User: How does this antibody Fv sit on its target, the phosphocarrier protein HPr?

Target: MIEETVQVVTEEGLHTRPANQFVKLAKGFDSLITITKGEKTATGTSLLKIMKLGVVQGDTVTLAVNGEDEQQAMEAVRALLLGTGQGGEGTMGETS

Starting design: VH: QVQLVQSGAEVKKPGASVKVSCKAFGYTFTQKKTHWVRQAPGQGLEWVGWIDLEDGDTNYAQKFQGRVTMTRDTSISTAYMELSRLRSDDTAVYYCARLDISDIGRIIWGQGTMVTVSS VL: DIQMTQSPSSVSASVGDRVTIACRASESVGKRLNWYQQRPGKAPQLLIYAADNLGSGVPSRFSGSGSGTDFTLTINSLQPEDFATYYCQQKGGFPRTFGGGTKLEIK

Structure prediction before any mutation:
């Protein structure tokens, strides 16, 4: 299991569109992915629970990833939150 | 301690449907995807798709899109794969598989279900 | 789809030999590649995950290497139980795809 604290840099935080991108990305991995803000935790595959976290730009969240592809999964979701990655665009699960 | 037990072998005619079950024994049924993989006699492995057991979301290989349906019943810890409009080249052993959440270096496979499609 | 080319398709070897099996992806999958062992009539079993990590309970005579498009499974000092078919699988994209398999036979 890998656990990391990440400060969210994306100007949109994790509201509807970025939350959808996060969920799509997370579903491409076999690892269990969770994101925690304060005392609230959401599974990375639950859009509703992620949106209920209320993550905005500048918030600090804890990512926990556990599975056989946990290294690649952490790298992808970290990059999405930092606004540096191709996490939702050019990574796993990309078709067409 | 997680084990996957699949339903028994099936013999079907072309045009019929088959529904294979995969029952999980253990404490982590809903936390991981269940993958389905098939193997025609004497051939290699082919990925069919996955189902997310928490919310029922699915991802199917394009060649099966429109013919395969994956579902689950969390009350009995069981995932299902249904393949419709069967043809002879669907004859294969069908496996379910999932990650052991307590041991990331292990994948749990069902024993396989032989589906034979013949006239 | 990401095509996986596995070679050789079969190899004949003796107990104690060293065997290498290659797997090539049609596009980069990073380290998102697994190796499986399948004995006749049995489900596949995980040998190597994420290109170079041993699966649980897998003997250290097995090793994996590679990144991107080119991957290798190595078996040092073959044992009688190692005569099986070996598959690579990419997890870099959907659909997941397997190599065609390598049948390892006793000489």
């Amino acid at each position: 299991m890998i656990e990391e604290t990440v400060q969210v840099v994306t100007e949109e935080g994790l509201h509807t569109r970025p939350a959808n991108q996060f969920v799509k990305l997370a579903k491409g991995f076999d690892s269990l992915i969770t994101i925690t803000k304060g005392e609230k935790t959401a599974t990375g595959t639950s859009l509703l629970k992620i949106m209920k976290l209320g993550v905005v730009q500048g918030d600090t969240v804890t990512l926990a990833v556990n599975g056989e592809d946990e290294q690649q999964a952490m790298e992808a979701v970290r990059a999405l939150l930092l606004g540096t990655g191709q996490g939702g665009e050019g990574t796993m699960g990309e078709t067409s | 301690q997680v084990q996957l037990v699949q339903s028994g072998a099936e013999v079907k005619k072309p045009g019929a449907s088959v529904k294979v079950s995969c029952k999980a024994f253990g404490y982590t049924f809903t936390q991981k995807k269940t993958h389905w993989v098939r193997q025609a006699p004497g051939q290699g492995l082919e990925w069919v798709g996955w189902i997310d057991l928490e919310d029922g979301d699915t991802n199917y290989a394009q060649k099966f899109q429109g013919r395969v349906t994956m579902t689950r019943d969390t009350s009995i810890s069981t995932a299902y794969m249904e393949l419709s409009r069967l043809r002879s080249d669907d004859t294969a052993v069908y496996y379910c598989a999932r990650l052991d959440i307590s041991d990331i270096g292990r994948i749990i496979w069902g024993q396989g279900t032989m589906v034979t499609v013949s006239s | 789809d990401i095509q996986m080319t596995q070679s050789p398709s079969s190899v004949s070897a003796s107990v104690g030999d060293r065997v290498t099996i290659a797997c090539r992806a049609s596009e980069s999958v990073g380290k998102r590649l697994n190796w499986y062992q399948q004995r006749p009539g049995k489900a596949p079993q995980l040998l190597i995950y994420a290109a170079d990590n041993l699966g649980s309970g897998v003997p250290s005579r097995f090793s994996g290497s590679g990144s991107g498009t080119d991957f290798t499974l190595t078996i040092n000092s073959l044992q009688p139980e190692d005569f099986a078919t070996y598959y690579c699988q990419q997890k870099g994209g959907f659909p997941r795809t397997f190599g065609g398999g390598t049948k390892l036979e006793i000489k």

Model: Structures and outcomes here are computational predictions, not experimental measurements. Numbering is sequential along each chain.

Heavy-chain D52, D55 and D57 form salt bridges with target K27, while light-chain K91 pairs with target D30 and E68. Heavy-chain K33 and light-chain R32 and R96 hydrogen-bond to the target backbone across K27 to F29. CDR-H3 lies along target N66 to E68.

User: Light-chain G92 makes no steady target contact. Should G to L at position 92 be avoided?

Model: Not necessarily; it's predicted to be neutral. Leucine finds no lasting partner either, which may explain why. The start remains the running best.

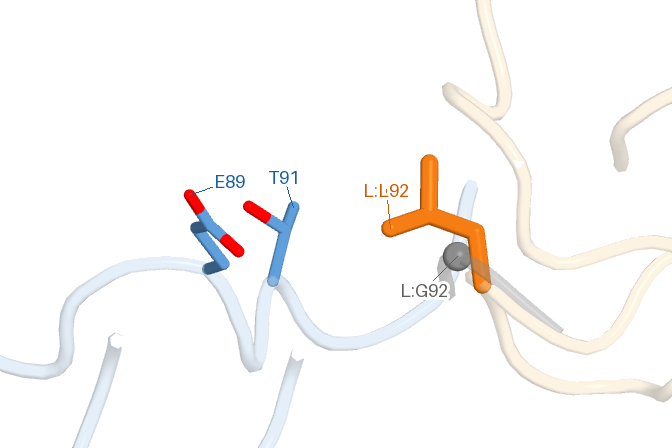
Light-chain G to L at position 92 near target E89 and T91, with the old side chain gray, the new orange and target residues blue. In every panel, a dashed line is a polar contact in that particular model; the text follows the consensus of the predictions, so the two can differ.

User: Light-chain framework residue Y49 rests against target E68. What's the likely effect of Y to I at position 49?

Model: Likely a large loss in binding. No reliable pose emerges, but a branched side chain may be a poor substitute for a flat ring here.

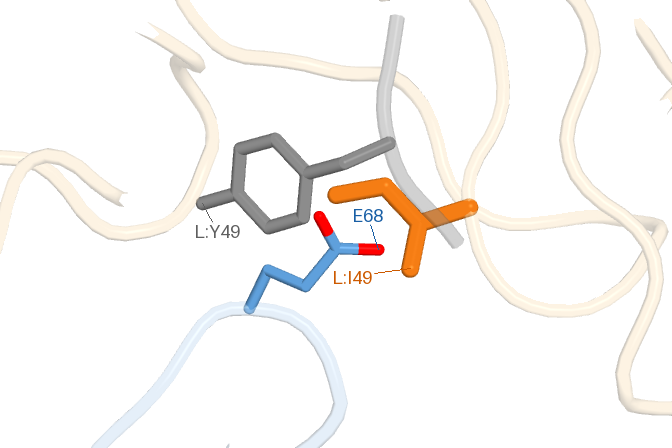
Light-chain Y to I at position 49, with target E68.

User: Heavy-chain W50 and D55 contact target K27; light-chain R32 contacts target G28, F29, D69 and Q72, and light-chain N34 hydrogen-bonds to target E68. Is binding diminished by heavy-chain W to V at position 50 and D to G at 55, plus light-chain R to N at 32 and N to S at 34?

Model: Yes, predicted binding is greatly diminished. The binder cannot be placed confidently. Shortening several contacting side chains probably contributes, though none can be blamed alone.

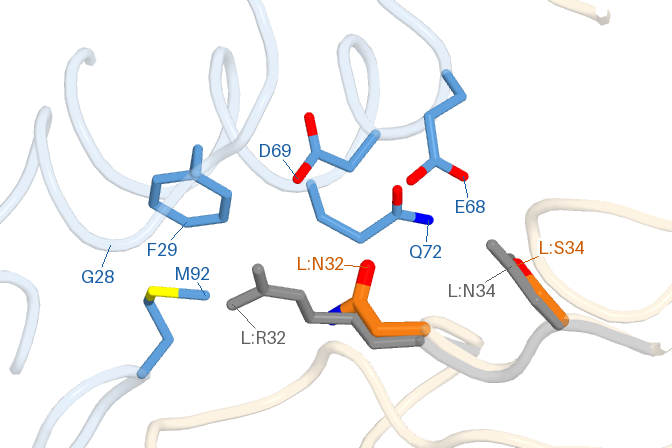
Light-chain R to N at position 32 and N to S at 34, overlaid on the earlier pose near target E68 and D69.

User: Heavy-chain K32 grazes target L32, heavy-chain I101's backbone bonds to target N66, and light-chain K31 grazes target Q72. True or false: heavy-chain K to N at position 32 and I to M at 101, plus light-chain K to T at 31 and R to N at 32, would cost binding.

Model: False; predicted binding is about the same. Heavy-chain N32 hydrogen-bonds to target D30's backbone, heavy-chain M101 meets target L32, and light-chain T31 hydrogen-bonds to target Q72, perhaps offsetting the lost arginine contacts. These edits aren't kept.

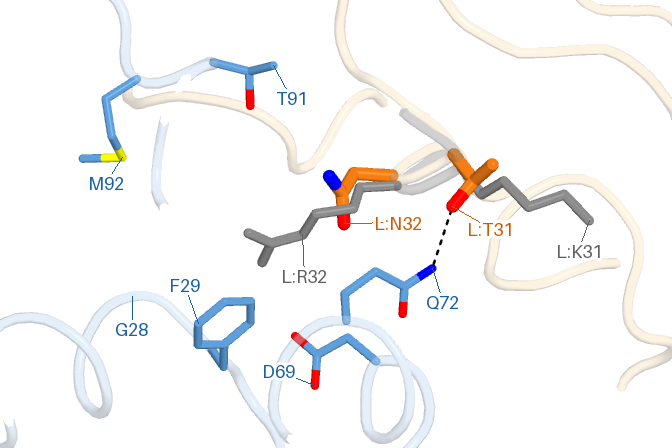
Light-chain R to N at position 32 and K to T at 31, with target D69 and Q72.

User: Heavy-chain K32, in CDR-H1, only brushes target L32. Report the expected outcome of K to G at position 32.

Model: Likely improved, making this the running best. Glycine hardly touches the target, but heavy-chain Q31 and I101 now pack against target L32. Removing the long side chain may let them settle closer.

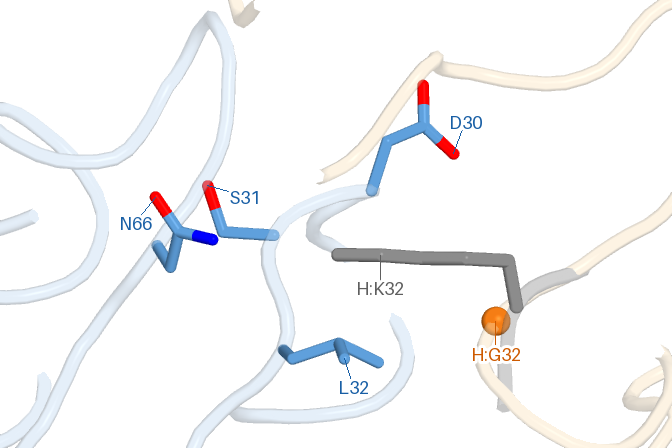
Heavy-chain K to G at position 32, with target D30 and L32.

User: Light-chain K91 bridges target D30 and E68. I'm considering ordering K to R at position 91. Does it bind better or worse?

Model: Much worse, by prediction. Both salt bridges survive, although heavy-chain L99 loses its packing against target E68. Arginine's broader tip may fit poorly despite its matching charge.

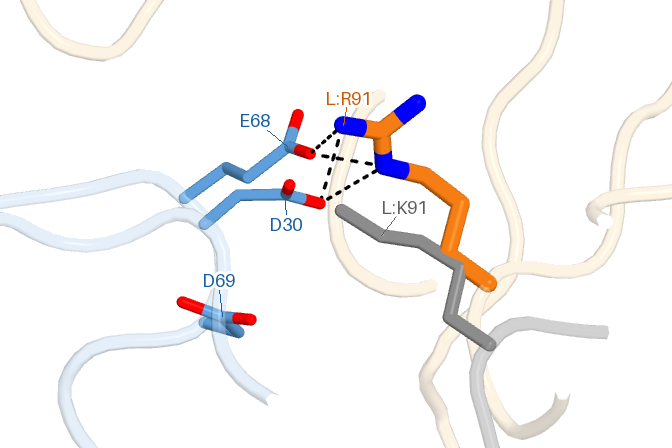
Light-chain K to R at position 91, with target D30, E68 and D69.

User: Heavy-chain G32 grazes target L32, and heavy-chain I104 contacts target N66 and G67; light-chain G92 and F94 meet target G90 and G28, respectively. Should I avoid heavy-chain G to R at position 32 and I to P at 104, plus light-chain G to Y at 92 and F to Y at 94?

Model: Yes, predicted binding drops. Heavy-chain R32 and light-chain Y94 add hydrogen bonds, but proline loses target N66, heavy-chain Q31 leaves target L32, and light-chain R32 releases target G28. Those losses may outweigh the gains.

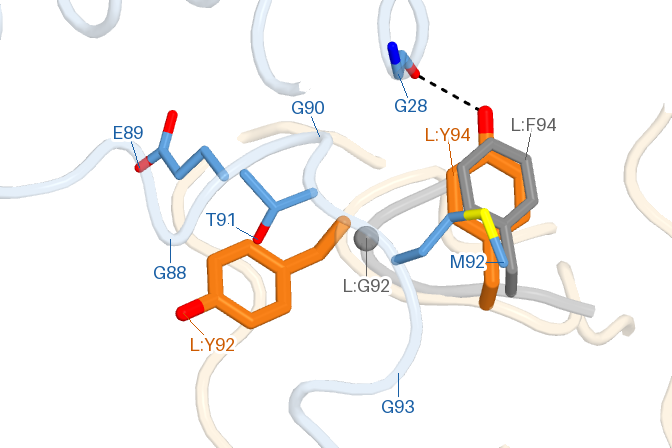
Light-chain F to Y at position 94 and G to Y at 92, with target G28 and G88.

User: Light-chain K31 just reaches target Q72. Is binding diminished by K to H at position 31?

Model: Yes, diminished in the prediction. Histidine grazes the same residue, so the contacts don't explain it.

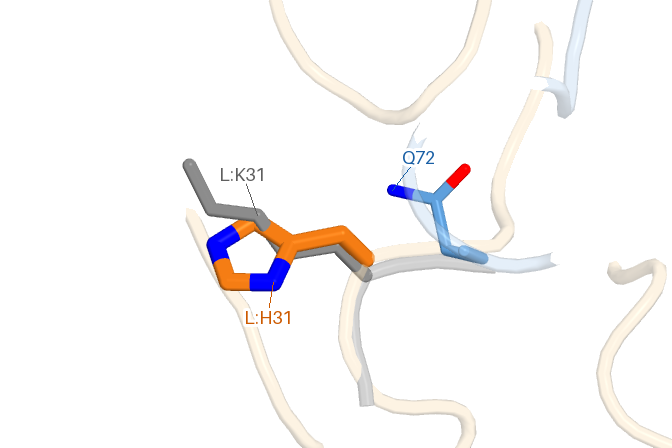
Light-chain K to H at position 31, with target Q72.

User: Heavy-chain I101, in CDR-H3, contacts target L32 and N66. True or false: I to F at position 101 would cost binding.

Model: False; predicted binding rises sharply, and this becomes the running best. Phenylalanine keeps both contacts and adds target S31, while light-chain K91 gains a salt bridge to target D69. The broad ring probably covers this patch more fully.

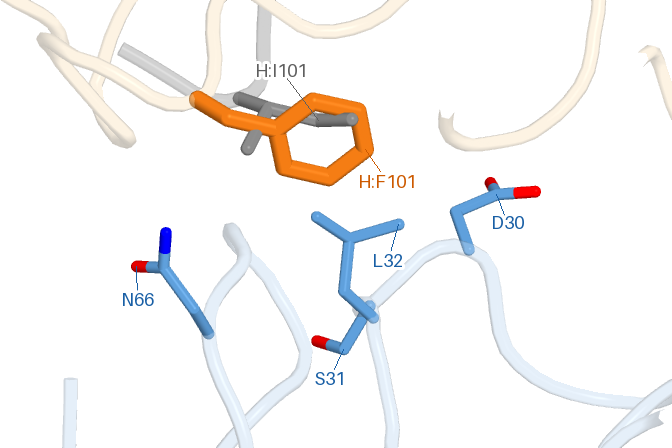
Heavy-chain I to F at position 101, with target S31, L32 and N66.

User: Heavy-chain F101 now covers target S31 and L32. Report the expected outcome of F to V at position 101.

Model: Likely impaired relative to the running best. Valine retains target L32 and the backbone bond to N66 but misses S31, suggesting that reach matters.

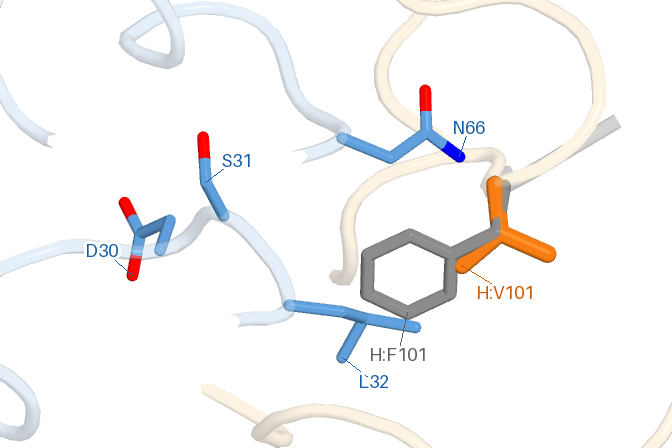
Heavy-chain F to V at position 101, with target S31 and L32.

User: Heavy-chain D55 pairs with target K27; light-chain K31, Y49 and F94 touch target Q72, E68 and G28, respectively. Would heavy-chain D to S at position 55, plus light-chain K to T at 31, Y to N at 49 and F to Y at 94, bind better or worse?

Model: Far worse, as modelled, with no dependable pose. Losing the light-chain Y49 ring is a plausible cause, though it isn't isolated here.

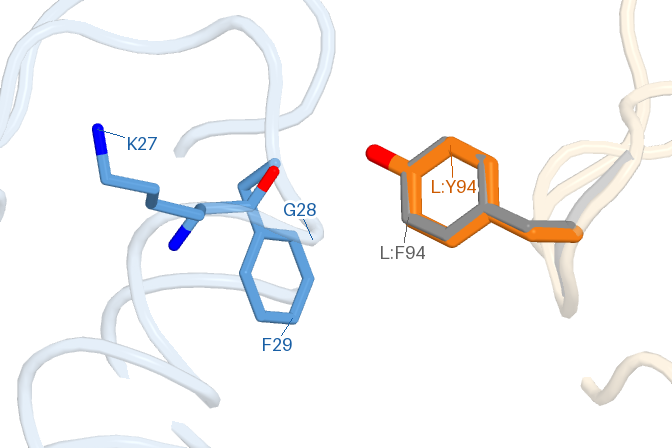
Light-chain F to Y at position 94, overlaid on the earlier pose near target G28.

User: Light-chain A50, in CDR-L2, skims target E68 and Q72. Should A to R at position 50 be avoided?

Model: Yes, predicted binding drops steeply. Arginine hydrogen-bonds to target E68's backbone, which doesn't explain a loss; its bulk may be hard to accommodate.

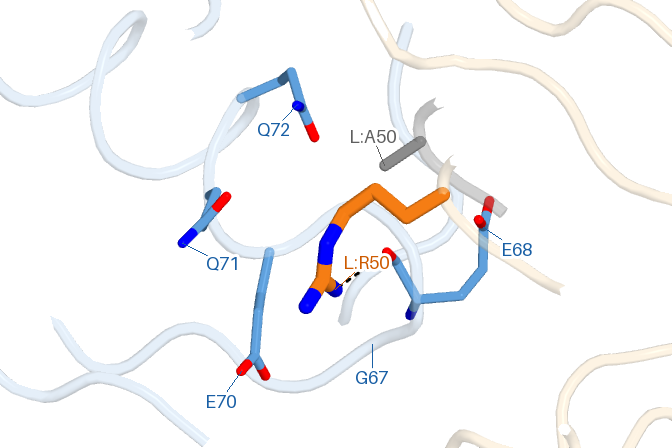
Light-chain A to R at position 50, with target E68 and Q72.

User: Heavy-chain D55 and D57 pair with target K27, heavy-chain I104 contacts target N66, G67 and E70, and light-chain R32 pairs with target D69. Consider heavy-chain D to N at position 55, D to E at 57 and I to T at 104, plus light-chain R to K at 32. What's the likely effect?

Model: Likely a large loss. Target K27 keeps a salt bridge to heavy-chain E57 but loses those to positions 52 and 55. Threonine packs weakly, and the new lysine misses target G28 and D69. These losses probably accumulate.

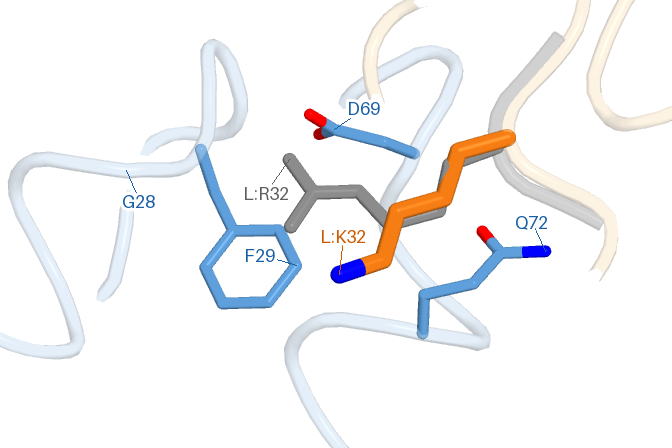
Light-chain R to K at position 32, with target G28 and D69.

User: Heavy-chain E54 contacts target T43 and K49, and heavy-chain L99 lies against target D30, G67 and E68. Is binding diminished by heavy-chain E to I at position 54, D to T at 57 and L to K at 99, plus light-chain R to Q at 32?

Model: Yes, severely, in the prediction. The new lysine pairs with target E68, but apparently cannot make up for salt bridges lost to target K49, K27 and D69.

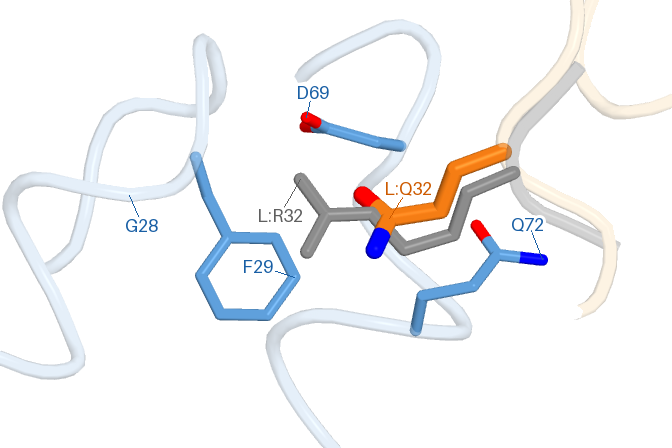
Light-chain R to Q at position 32, with target F29, D69 and Q72.

User: Heavy-chain W50 grazes target K27, heavy-chain D52 pairs with it, and heavy-chain L99 and light-chain Y49 both contact target E68. True or false: heavy-chain W to Y at position 50, D to G at 52 and L to D at 99, plus light-chain Y to F at 49, would cost binding.

Model: False; it gains predicted binding and becomes the running best. Light-chain F49 still rests against target E68. Heavy-chain K33 gains a salt bridge to target D30, and heavy-chain F101 reaches target G67. These gains may outweigh lost salt bridges to target K27 and heavy-chain D99's closeness to the like charges of target D30 and E68. No single edit earns the credit.

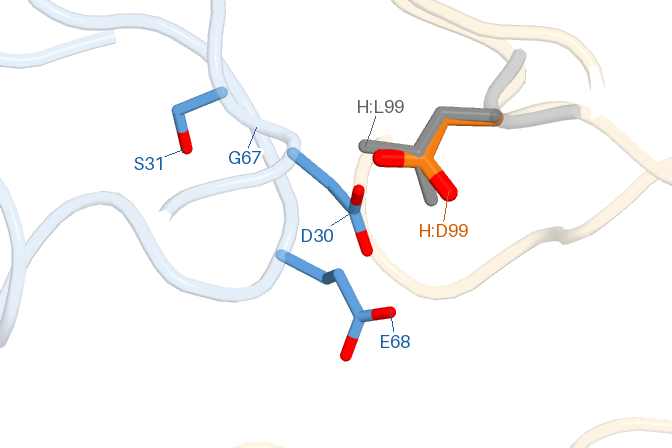
Heavy-chain L to D at position 99, with target D30 and E68.

User: Light-chain G92 now brushes target S96. Report the expected outcome of G to Q at position 92.

Model: Likely comparable, so glycine stays. Glutamine only skims target E89 and G90, probably too lightly to matter.

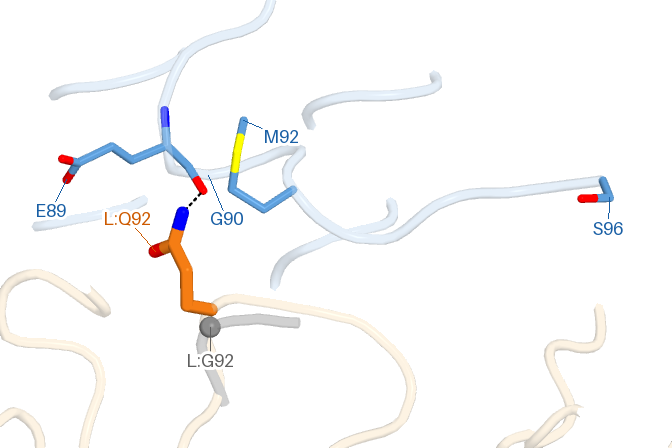
Light-chain G to Q at position 92, with target E89 and G90.

User: Light-chain V29 has no stable target contact. If I order V to I at position 29, does it bind better or worse?

Model: Neither; predicted binding is about the same, presumably because isoleucine also stays off the target. Valine is kept.

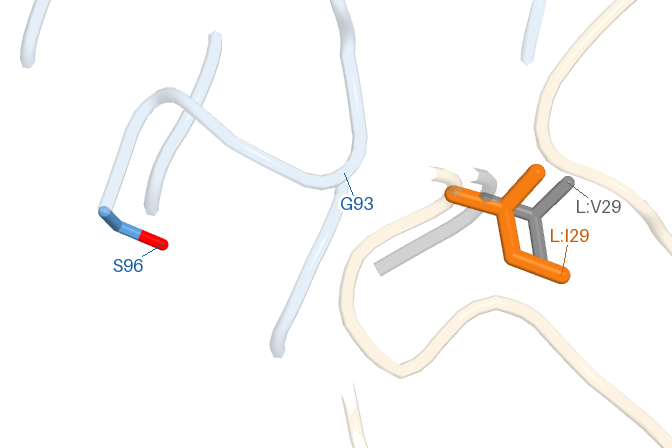
Light-chain V to I at position 29, with target G93 and S96.

User: Heavy-chain D57 pairs with target K27, and heavy-chain F101 covers target S31, L32, N66 and G67. Light-chain N34 grazes target E68, and light-chain F94 meets target G28. Should I avoid heavy-chain D to Y at position 57 and F to G at 101, plus light-chain N to H at 34 and F to Q at 94?

Model: Yes, predicted binding falls sharply, leaving no trustworthy pose. Removing two packing rings and a salt bridge together is the probable reason.

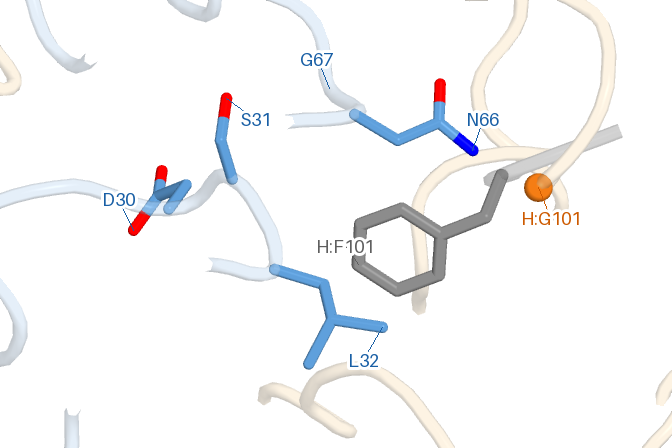
Heavy-chain F to G at position 101, overlaid on the earlier pose near target L32 and N66.

User: Which design ranks highest, and what does this target want?

Model: The overall best is: VH: QVQLVQSGAEVKKPGASVKVSCKAFGYTFTQGKTHWVRQAPGQGLEWVGYIGLEDGDTNYAQKFQGRVTMTRDTSISTAYMELSRLRSDDTAVYYCARDDFSDIGRIIWGQGTMVTVSS VL: DIQMTQSPSSVSASVGDRVTIACRASESVGKRLNWYQQRPGKAPQLLIFAADNLGSGVPSRFSGSGSGTDFTLTINSLQPEDFATYYCQQKGGFPRTFGGGTKLEIK

It carries heavy-chain G32, Y50, G52, D99 and F101 with light-chain F49. Its modelled interface is confident, and predicted binding is far better than at the start.

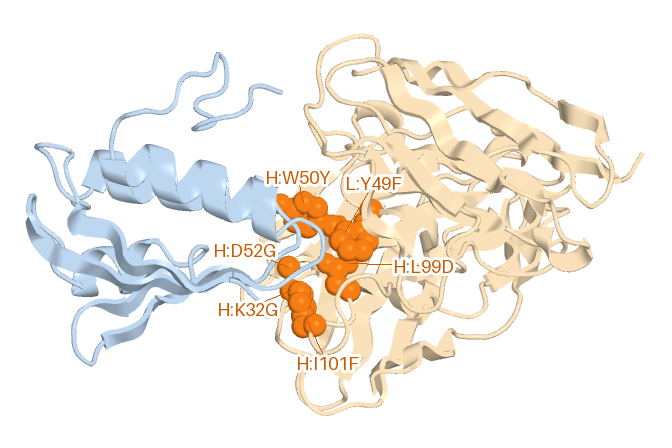
The final complex, target pale blue and binder pale orange, with side chains that differ from the start as orange spheres.

The predictions favor phenylalanine at heavy-chain 101 over target S31 and L32, glycine at heavy-chain 32, and an aromatic ring at light-chain 49 against target E68. Target D30, E68 and D69 suit positive partners: heavy-chain K33 and light-chain K91 and R32, although that arginine is replaceable in one combination. Heavy-chain H35 bonds to target D30, heavy-chain D57 holds target K27, and light-chain F94 and R96 meet target G28.

They disfavor arginine at light-chain 50 or 91, histidine at light-chain 31, shrinking heavy-chain 101, and most combinations that strip several contacts. The single edits at light-chain 29 and 92 make little predicted difference.